Scientist: The target is the cyclin-dependent kinases regulatory subunit: MSQIQYSEKYFDDVYEYRHVKLPPEIAKLLPKNRLLTENEWRALGVQQSRGWVHYAIHRPEPHIMLFRRQLSSQQINQQHQTLGHAQQVQAAPSQPVN

The starting minibinder is: SVMKRRAAYVKLFKKKMPKHYKRMYLQVKRRIENGGAAEEDEDAAEANGGSEEALFMTLYVIAYPALQGEEDEIERLLQ

Folding the sequences together gives this model.
């Protein structure tokens, strides 16, 4: 288990998210307490498409890199087929009681 | 100890189920129920490692920011 681990994606109305877990050999190269640019995290060996942003540091375990990317128009259209126009209001009223 | 801390966050998250993060939780739960099918574009072709372990880590990553301010309860669970 000394390879980079890539999570499944999950979504809100604006972004898709994933995390990437670095093995110890790579994690020790991670700059302390700052967000990396695309070139920097690619240099660590992280392989993912363009548009992913290292947007937050998971401080208890900094070797878990938190990424997000703005949803594409196709992804937004698929999300909106469920009438999910509540992107500006956090209280979503469309939730059934289940 | 690290695994215990992760588990404490997931356990408390399931108990409190903060409204803001419930949607993300349900997405992850559905993927567990569907066998963790990975998709798609030219990213890393599939999620690595065991699907159950990978999905647990996703729940933990969602739970941690959702439970800011709950540190005392987390520490209690670690005892």
């Amino acid at each position: 288990m000394s390879q980079i681990q890539y999570s499944e994606k999950y979504f809100d109305d604006v972004y898709e998210y994933r995390h990437v877990k670095l093995p110890p050999e790579i994690a020790k190269l991670l700059p302390k307490n700052r967000l990396l640019t695309e070139n920097e995290w690619r240099a660590l060996g992280v392989q993912q498409s363009r548009g992913w942003v290292h947007y937050a540091i998971h401080r208890p375990e900094p070797h878990i890199m938190l990424f997000r990317r703005q949803l594409s128009s196709q992804q937004i259209n698929q999300q909106h087929q469920t009438l999910g126009h509540a992107q500006q209001v956090q209280a979503a009223p469309s939730q059934p009681v289940n | 100890s690290v695994m215990k801390r992760r588990a404490a966050y997931v356990k408390l998250f399931k108990k409190k189920m903060p409204k803001h993060y419930k949607r993300m939780y349900l997405q992850v739960k559905r993927r567990i129920e569907n066998g963790g099918a990975a998709e798609e574009d030219e990213d890393a072709a599939e999620a690595n490692g065991g699907s159950e372990e990978a999905l647990f880590m996703t729940l933990y990553v969602i739970a941690y920011p959702a439970l800011q301010g709950e540190e005392d309860e987390i520490e209690r669970l670690l005892q």

Colleague: Every structure and change in binding described here is a computed prediction, not a measurement.

Scientist: In the binder, R6 forms a salt bridge with target E61 near target K21, and T58 rests on target Y10. Is R6→I + T58→D beneficial, detrimental or neutral?

Colleague: Detrimental, by prediction, and no reliable bound structure emerges. Losing the salt bridge or pressing a carboxylate against an aromatic ring could each be responsible.

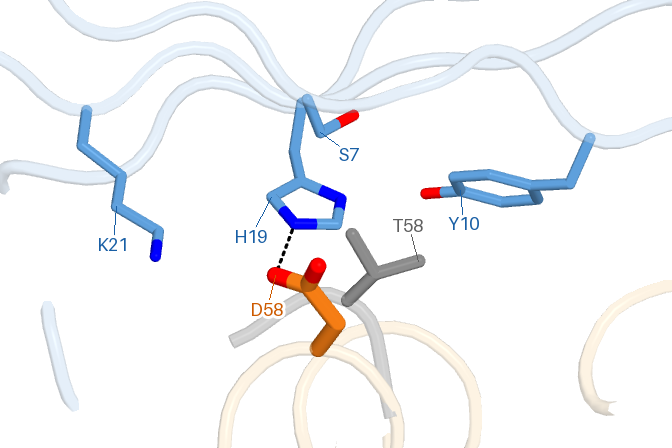
T58→D near target Y10, H19 and K21, with the old side chain gray, the new one orange and target residues blue. Each close-up shows one of several predicted models, with close polar atoms joined by dashes; the text follows the consensus of the predictions, so the two can differ.

Scientist: Binder loop residue A47 lies against target E8. Is A47→V better, worse or the same as the starting design?

Colleague: About the same in predicted binding, so it is not kept. Valine finds no steady contact. Binder E46 now meets target Y6, perhaps offsetting lost contacts with target R18 and Q5.

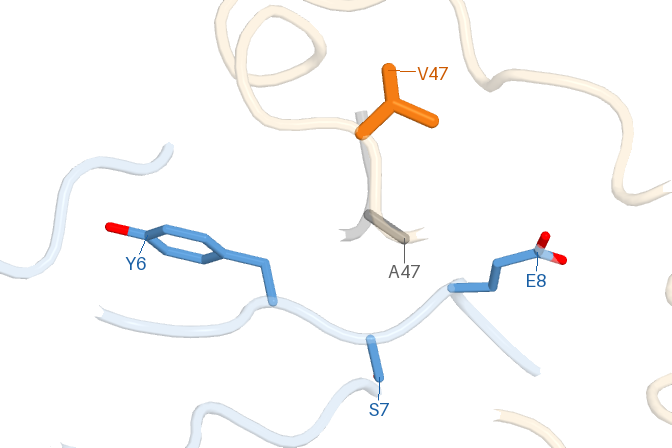
A47→V beside target Y6, S7 and E8.

Scientist: G36, in the binder's loop, only grazes target E8. Is G36→N likely to hurt the interaction?

Colleague: No, the interaction is expected to stay about the same. Asparagine also just brushes target E8, so its amide probably adds little.

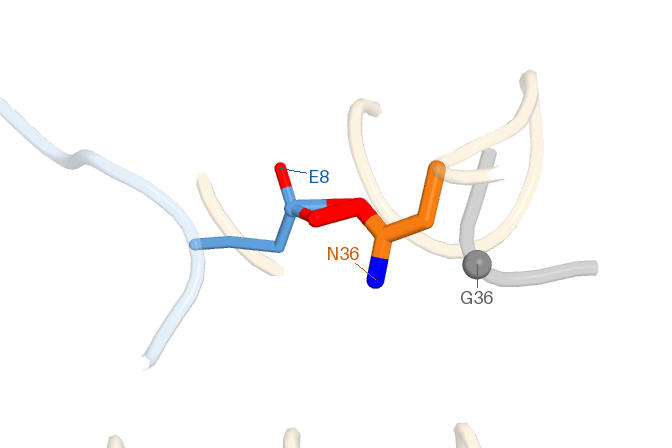
G36→N near target E8, with the old binder overlaid on the new pose.

Scientist: Binder V2 scarcely reaches target E61, while binder N48 hydrogen-bonds to target I4's backbone and touches target Q5. Does V2→A + N48→S hurt or help?

Colleague: Neither, the prediction says. Those contacts disappear and serine only skims target Y6, while binder V28 meets target Y10. The old contacts seem dispensable.

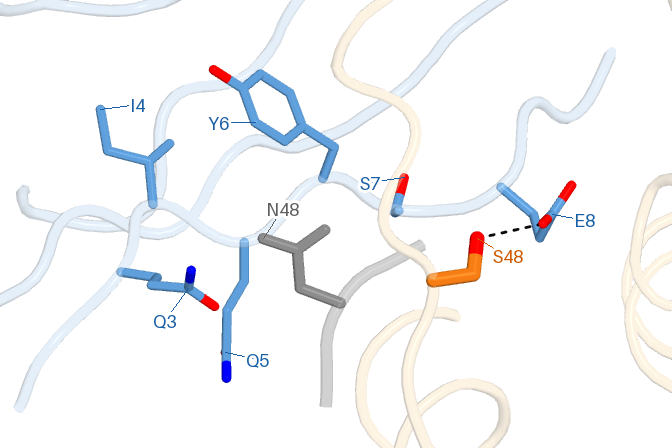
N48→S beside target I4, Q5 and Y6.

Scientist: Binder loop residue E39 has no steady partner, and N48 contacts target I4 and Q5. Would E39→K + N48→S lose grip?

Colleague: No, its modelled grip stays about the same, though the pose shifts. Serine again skims target Y6, and lysine finds no partner, which may be why the charge reversal is tolerated.

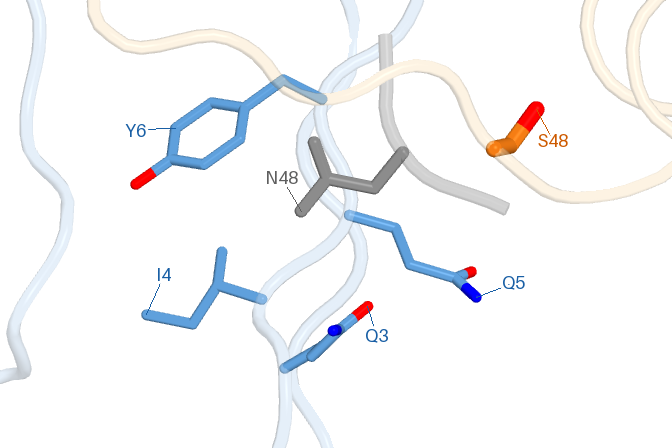
N48→S near target Q3 through Y6.

Scientist: Binder A47 touches target E8, and V61, in the binder's third helix, sits against target H19. Should I prioritize A47→V + V61→E?

Colleague: No, predicted binding falls, and the complex has no dependable pose. Since A47→V alone is neutral, V61→E is the likely cause, perhaps because burying a charge costs it favorable contact with water.

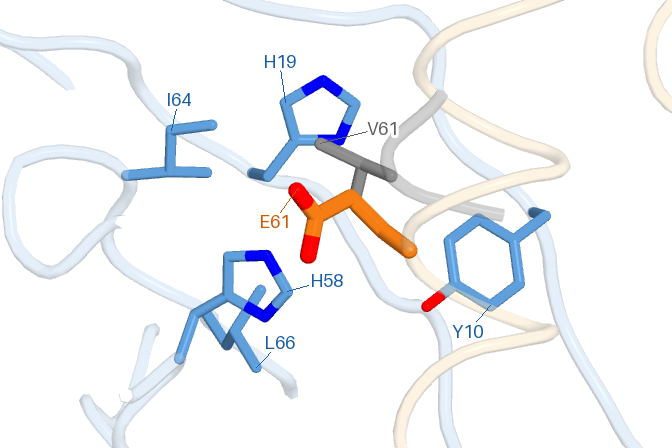
V61→E among target H19, H58, I64 and L66.

Scientist: On the same helix, Y60 packs against and hydrogen-bonds to target H58 and E61. Which label fits Y60→T: beneficial, detrimental or neutral?

Colleague: Detrimental in the prediction, with no convincing pose. Threonine keeps a hydroxyl but probably lacks the reach and broad ring this site needs.

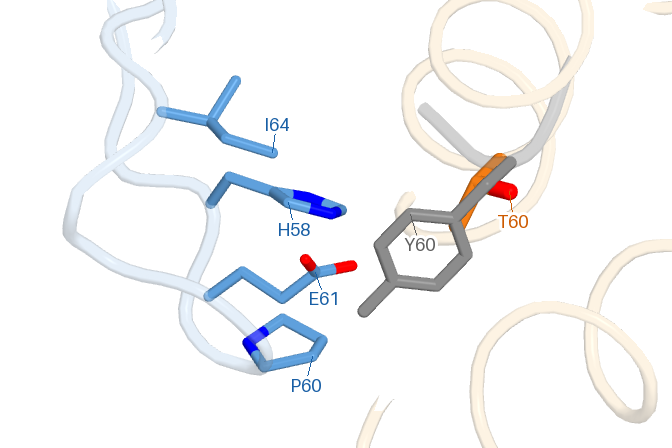
Y60→T near target H58, P60 and E61.

Scientist: M17, in a binder loop, makes no lasting target contact. Is M17→F better, worse or the same as the starting design?

Colleague: Better in predicted binding, and it becomes the best design so far. Phenylalanine makes no lasting contact either, and binder D43 loses a hydrogen bond to target W52, so the contacts do not explain the gain.

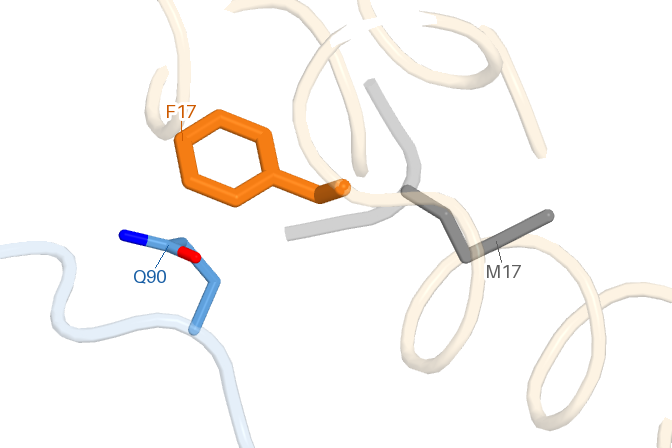
M17→F with target Q90, the old binder overlaid on the new pose.

Scientist: Neither P65 in the binder's third helix nor E70 in the following loop engages the target steadily. Is P65→M + E70→Y likely to hurt?

Colleague: No, it is predicted to help, and both mutations carry forward. Methionine reaches target A56 and L66, while tyrosine stays unengaged. Binder R5 also meets target P60, and binder Y64 hydrogen-bonds to target R59's backbone. Covering a nonpolar patch and removing a helical proline are plausible reasons, though neither mutation is tested alone.

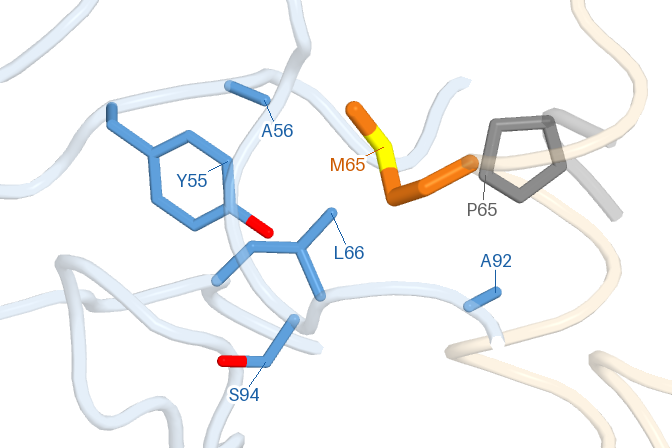
P65→M near target Y55, A56 and L66.

Scientist: Binder R6 pairs with target E61. R31, in the binder's second helix, hydrogen-bonds to target K9's backbone, close to its positive charge. Does R6→N + R31→N hurt or help?

Colleague: It hurts predicted binding greatly. N31 keeps the backbone bond and touches target E8, but N6 offers target E61 only a hydrogen bond. Binder Y60 and Y64 lose hydrogen bonds to target E61 and R59. The missing salt bridge may unsettle that region, though either mutation could contribute.

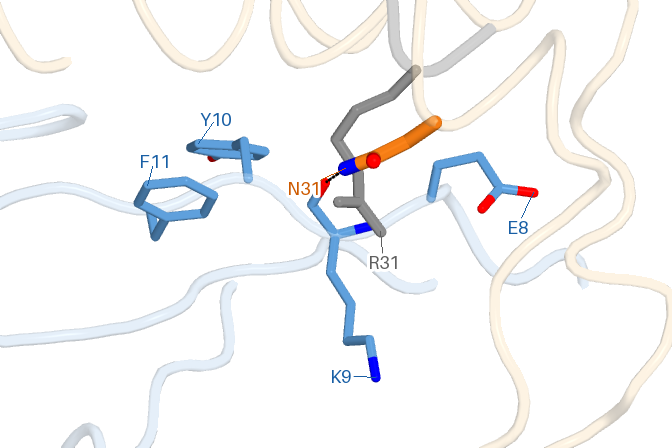
R31→N beside target E8, K9, Y10 and F11.

Scientist: In the binder's loop, A45 has no steady contact and E46 just brushes target Y6. Would A45→S + E46→R lose grip?

Colleague: No, its computed grip tightens, making this candidate the best design so far. Serine has no steady partner, while arginine lies against target Y6 and Q47 and hydrogen-bonds to the latter. Its reach may help, but the gain belongs to the pair.

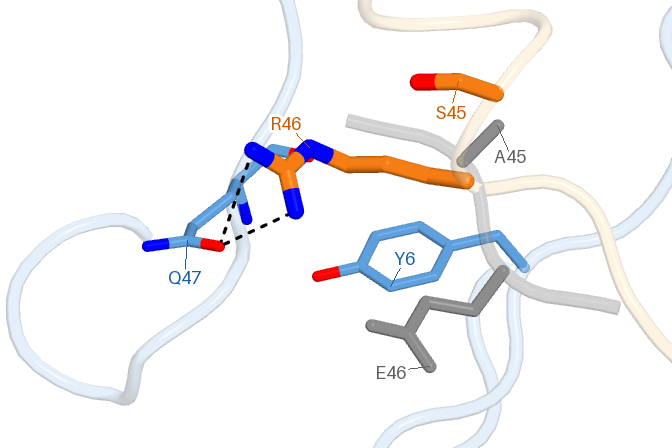
A45→S + E46→R near target Y6 and Q47, with the old binder overlaid on the new pose.

Scientist: I62, in the binder's third helix, rests on target Y10. Should I prioritize I62→M?

Colleague: No, predicted binding falls sharply. Methionine still touches target Y10, but binder I32 leaves target E8 and binder Y64 loses its bond to target I57's backbone. Branched isoleucine may seat the helix in a way flexible methionine cannot.

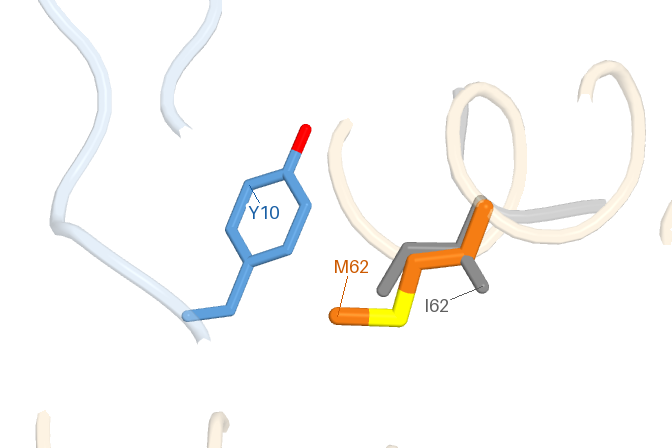
I62→M against target Y10.

Scientist: Binder R6 has its salt bridge to target E61, and binder N48 now hydrogen-bonds to target Y6's backbone. How would you label R6→Q + N48→Q?

Colleague: Detrimental to predicted binding. Q48 keeps the backbone bonding and touches target Q5, while Q6 only hydrogen-bonds to target E61. Binder H20 gains contacts with target Q90 and A91, but some packing on target E8, Y10 and L66 goes. Losing arginine's charge is again a suspect.

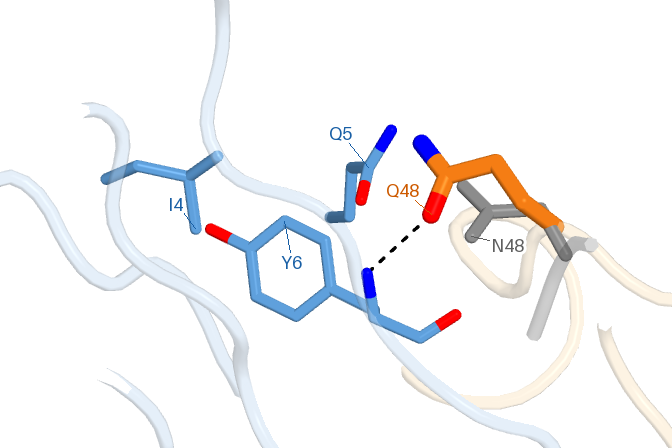
N48→Q beside target I4, Q5 and Y6.

Scientist: Binder R46 contacts target Y6 and Q47, and binder A47 touches target E8. Is R46→N + A47→V better, worse or the same as the best design so far?

Colleague: Better, by prediction, and both are kept. Asparagine hydrogen-bonds to the backbone of target I4 and Y6, while valine makes only glancing contact. Binder S45 now engages target S7 and E8, and binder H20 meets target V89. The loop may fit this stretch more closely. A47→V alone is neutral in the starting design, but its role could differ here.

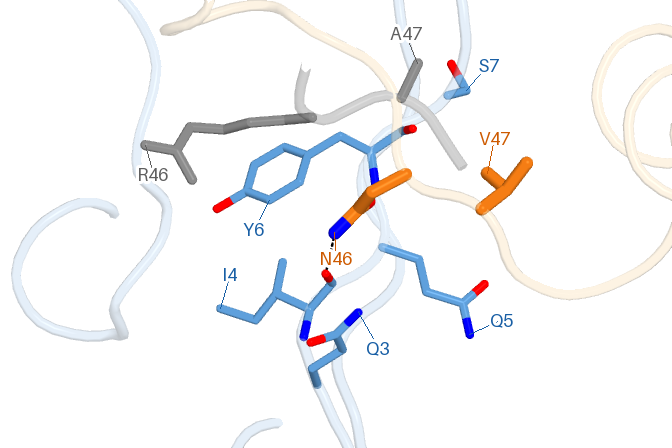
R46→N + A47→V along target Q3 through S7, with the old binder overlaid on the new pose.

Scientist: Binder R6 still pairs with target E61, and M24, in the binder's second helix, touches target A91. Is R6→Q + M24→Y likely to hurt?

Colleague: Yes, it is expected to. The salt bridge again becomes a hydrogen bond, tyrosine settles on target Y10, and the pose shifts, trading contacts elsewhere. The lost charge or the bulkier ring could be responsible.

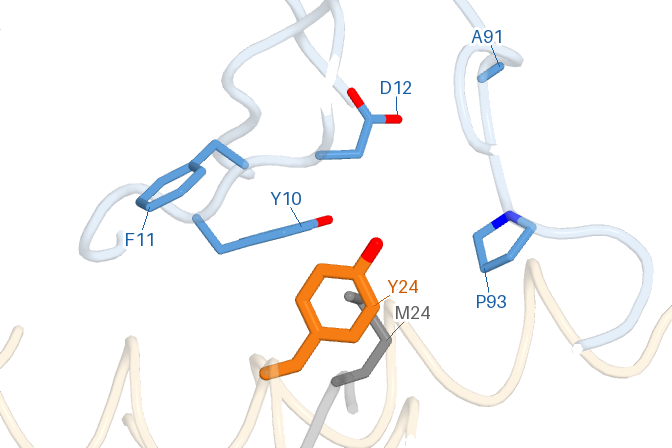
M24→Y near target Y10, F11 and A91.

Scientist: Binder loop residue E42 lies against target S49, and binder I62 against target Y10. Does E42→Q + I62→R hurt or help?

Colleague: It hurts, according to the prediction. Glutamine has no steady contact, and arginine spans target Y10 and Y17. Binder R23 gains a salt bridge to target D13, but contacts with target F11 and V89 are among those lost. As with methionine, a long, flexible chain may suit position 62 poorly, though its effect is not isolated.

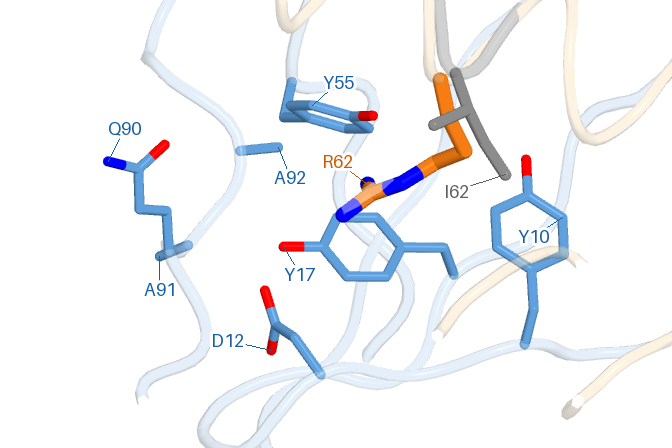
I62→R near target Y10, D12 and Y17.

Scientist: R23, in the binder's second helix, touches target V89, and binder E42 touches target S49. Would R23→E + E42→H lose grip?

Colleague: No, its predicted grip stays about the same, and the candidate is not kept. Glutamate grazes target A86 and V89, and histidine has no steady partner, suggesting neither old contact is essential.

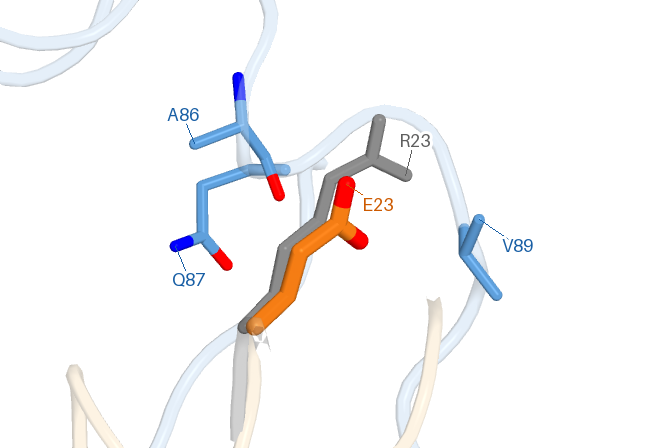
R23→E near target A86, Q87 and V89.

Scientist: Which design is best overall?

Colleague: The one carrying M17→F + A45→S + E46→N + A47→V + P65→M + E70→Y, which has a confidently modelled interface and far better predicted binding than the start: SVMKRRAAYVKLFKKKFPKHYKRMYLQVKRRIENGGAAEEDEDASNVNGGSEEALFMTLYVIAYMALQGYEDEIERLLQ

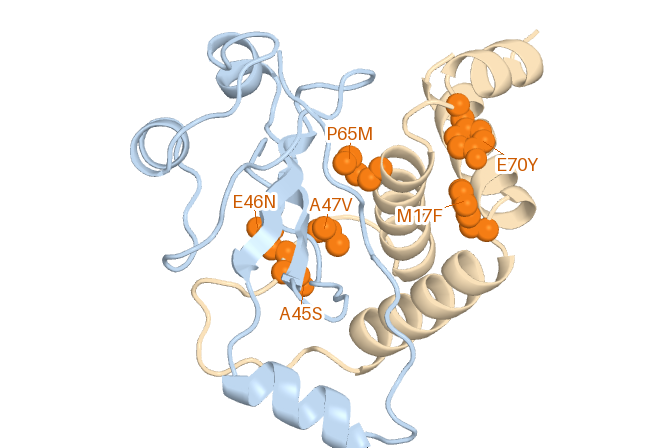
The final complex, with the target pale blue, the binder pale orange and side chains that differ from the start as orange spheres.

Scientist: What does this target want from a binder?

Colleague: The predictions favor a closely fitting third helix: aromatic Y60 and Y64 around target H58, P60 and E61, compact, uncharged T58, V61 and I62 against target Y10 and H19, and nonpolar M65 on target A56 and L66. They also appear to favor arginine at binder position 6, facing target E61, although it is never replaced alone.

The favored loop uses short polar side chains: D43 pairs with target K9 and R69, S45 bonds to target E8, and N46 to the backbone of target I4 and Y6. Phenylalanine is preferred at binder position 17 for reasons the contacts leave open, while positions 23, 36, 39, 42 and 48 tolerate some change. The predictions argue against shrinking binder Y60, putting acids at 58 or 61, or replacing I62 with a long, flexible side chain, even a nonpolar one.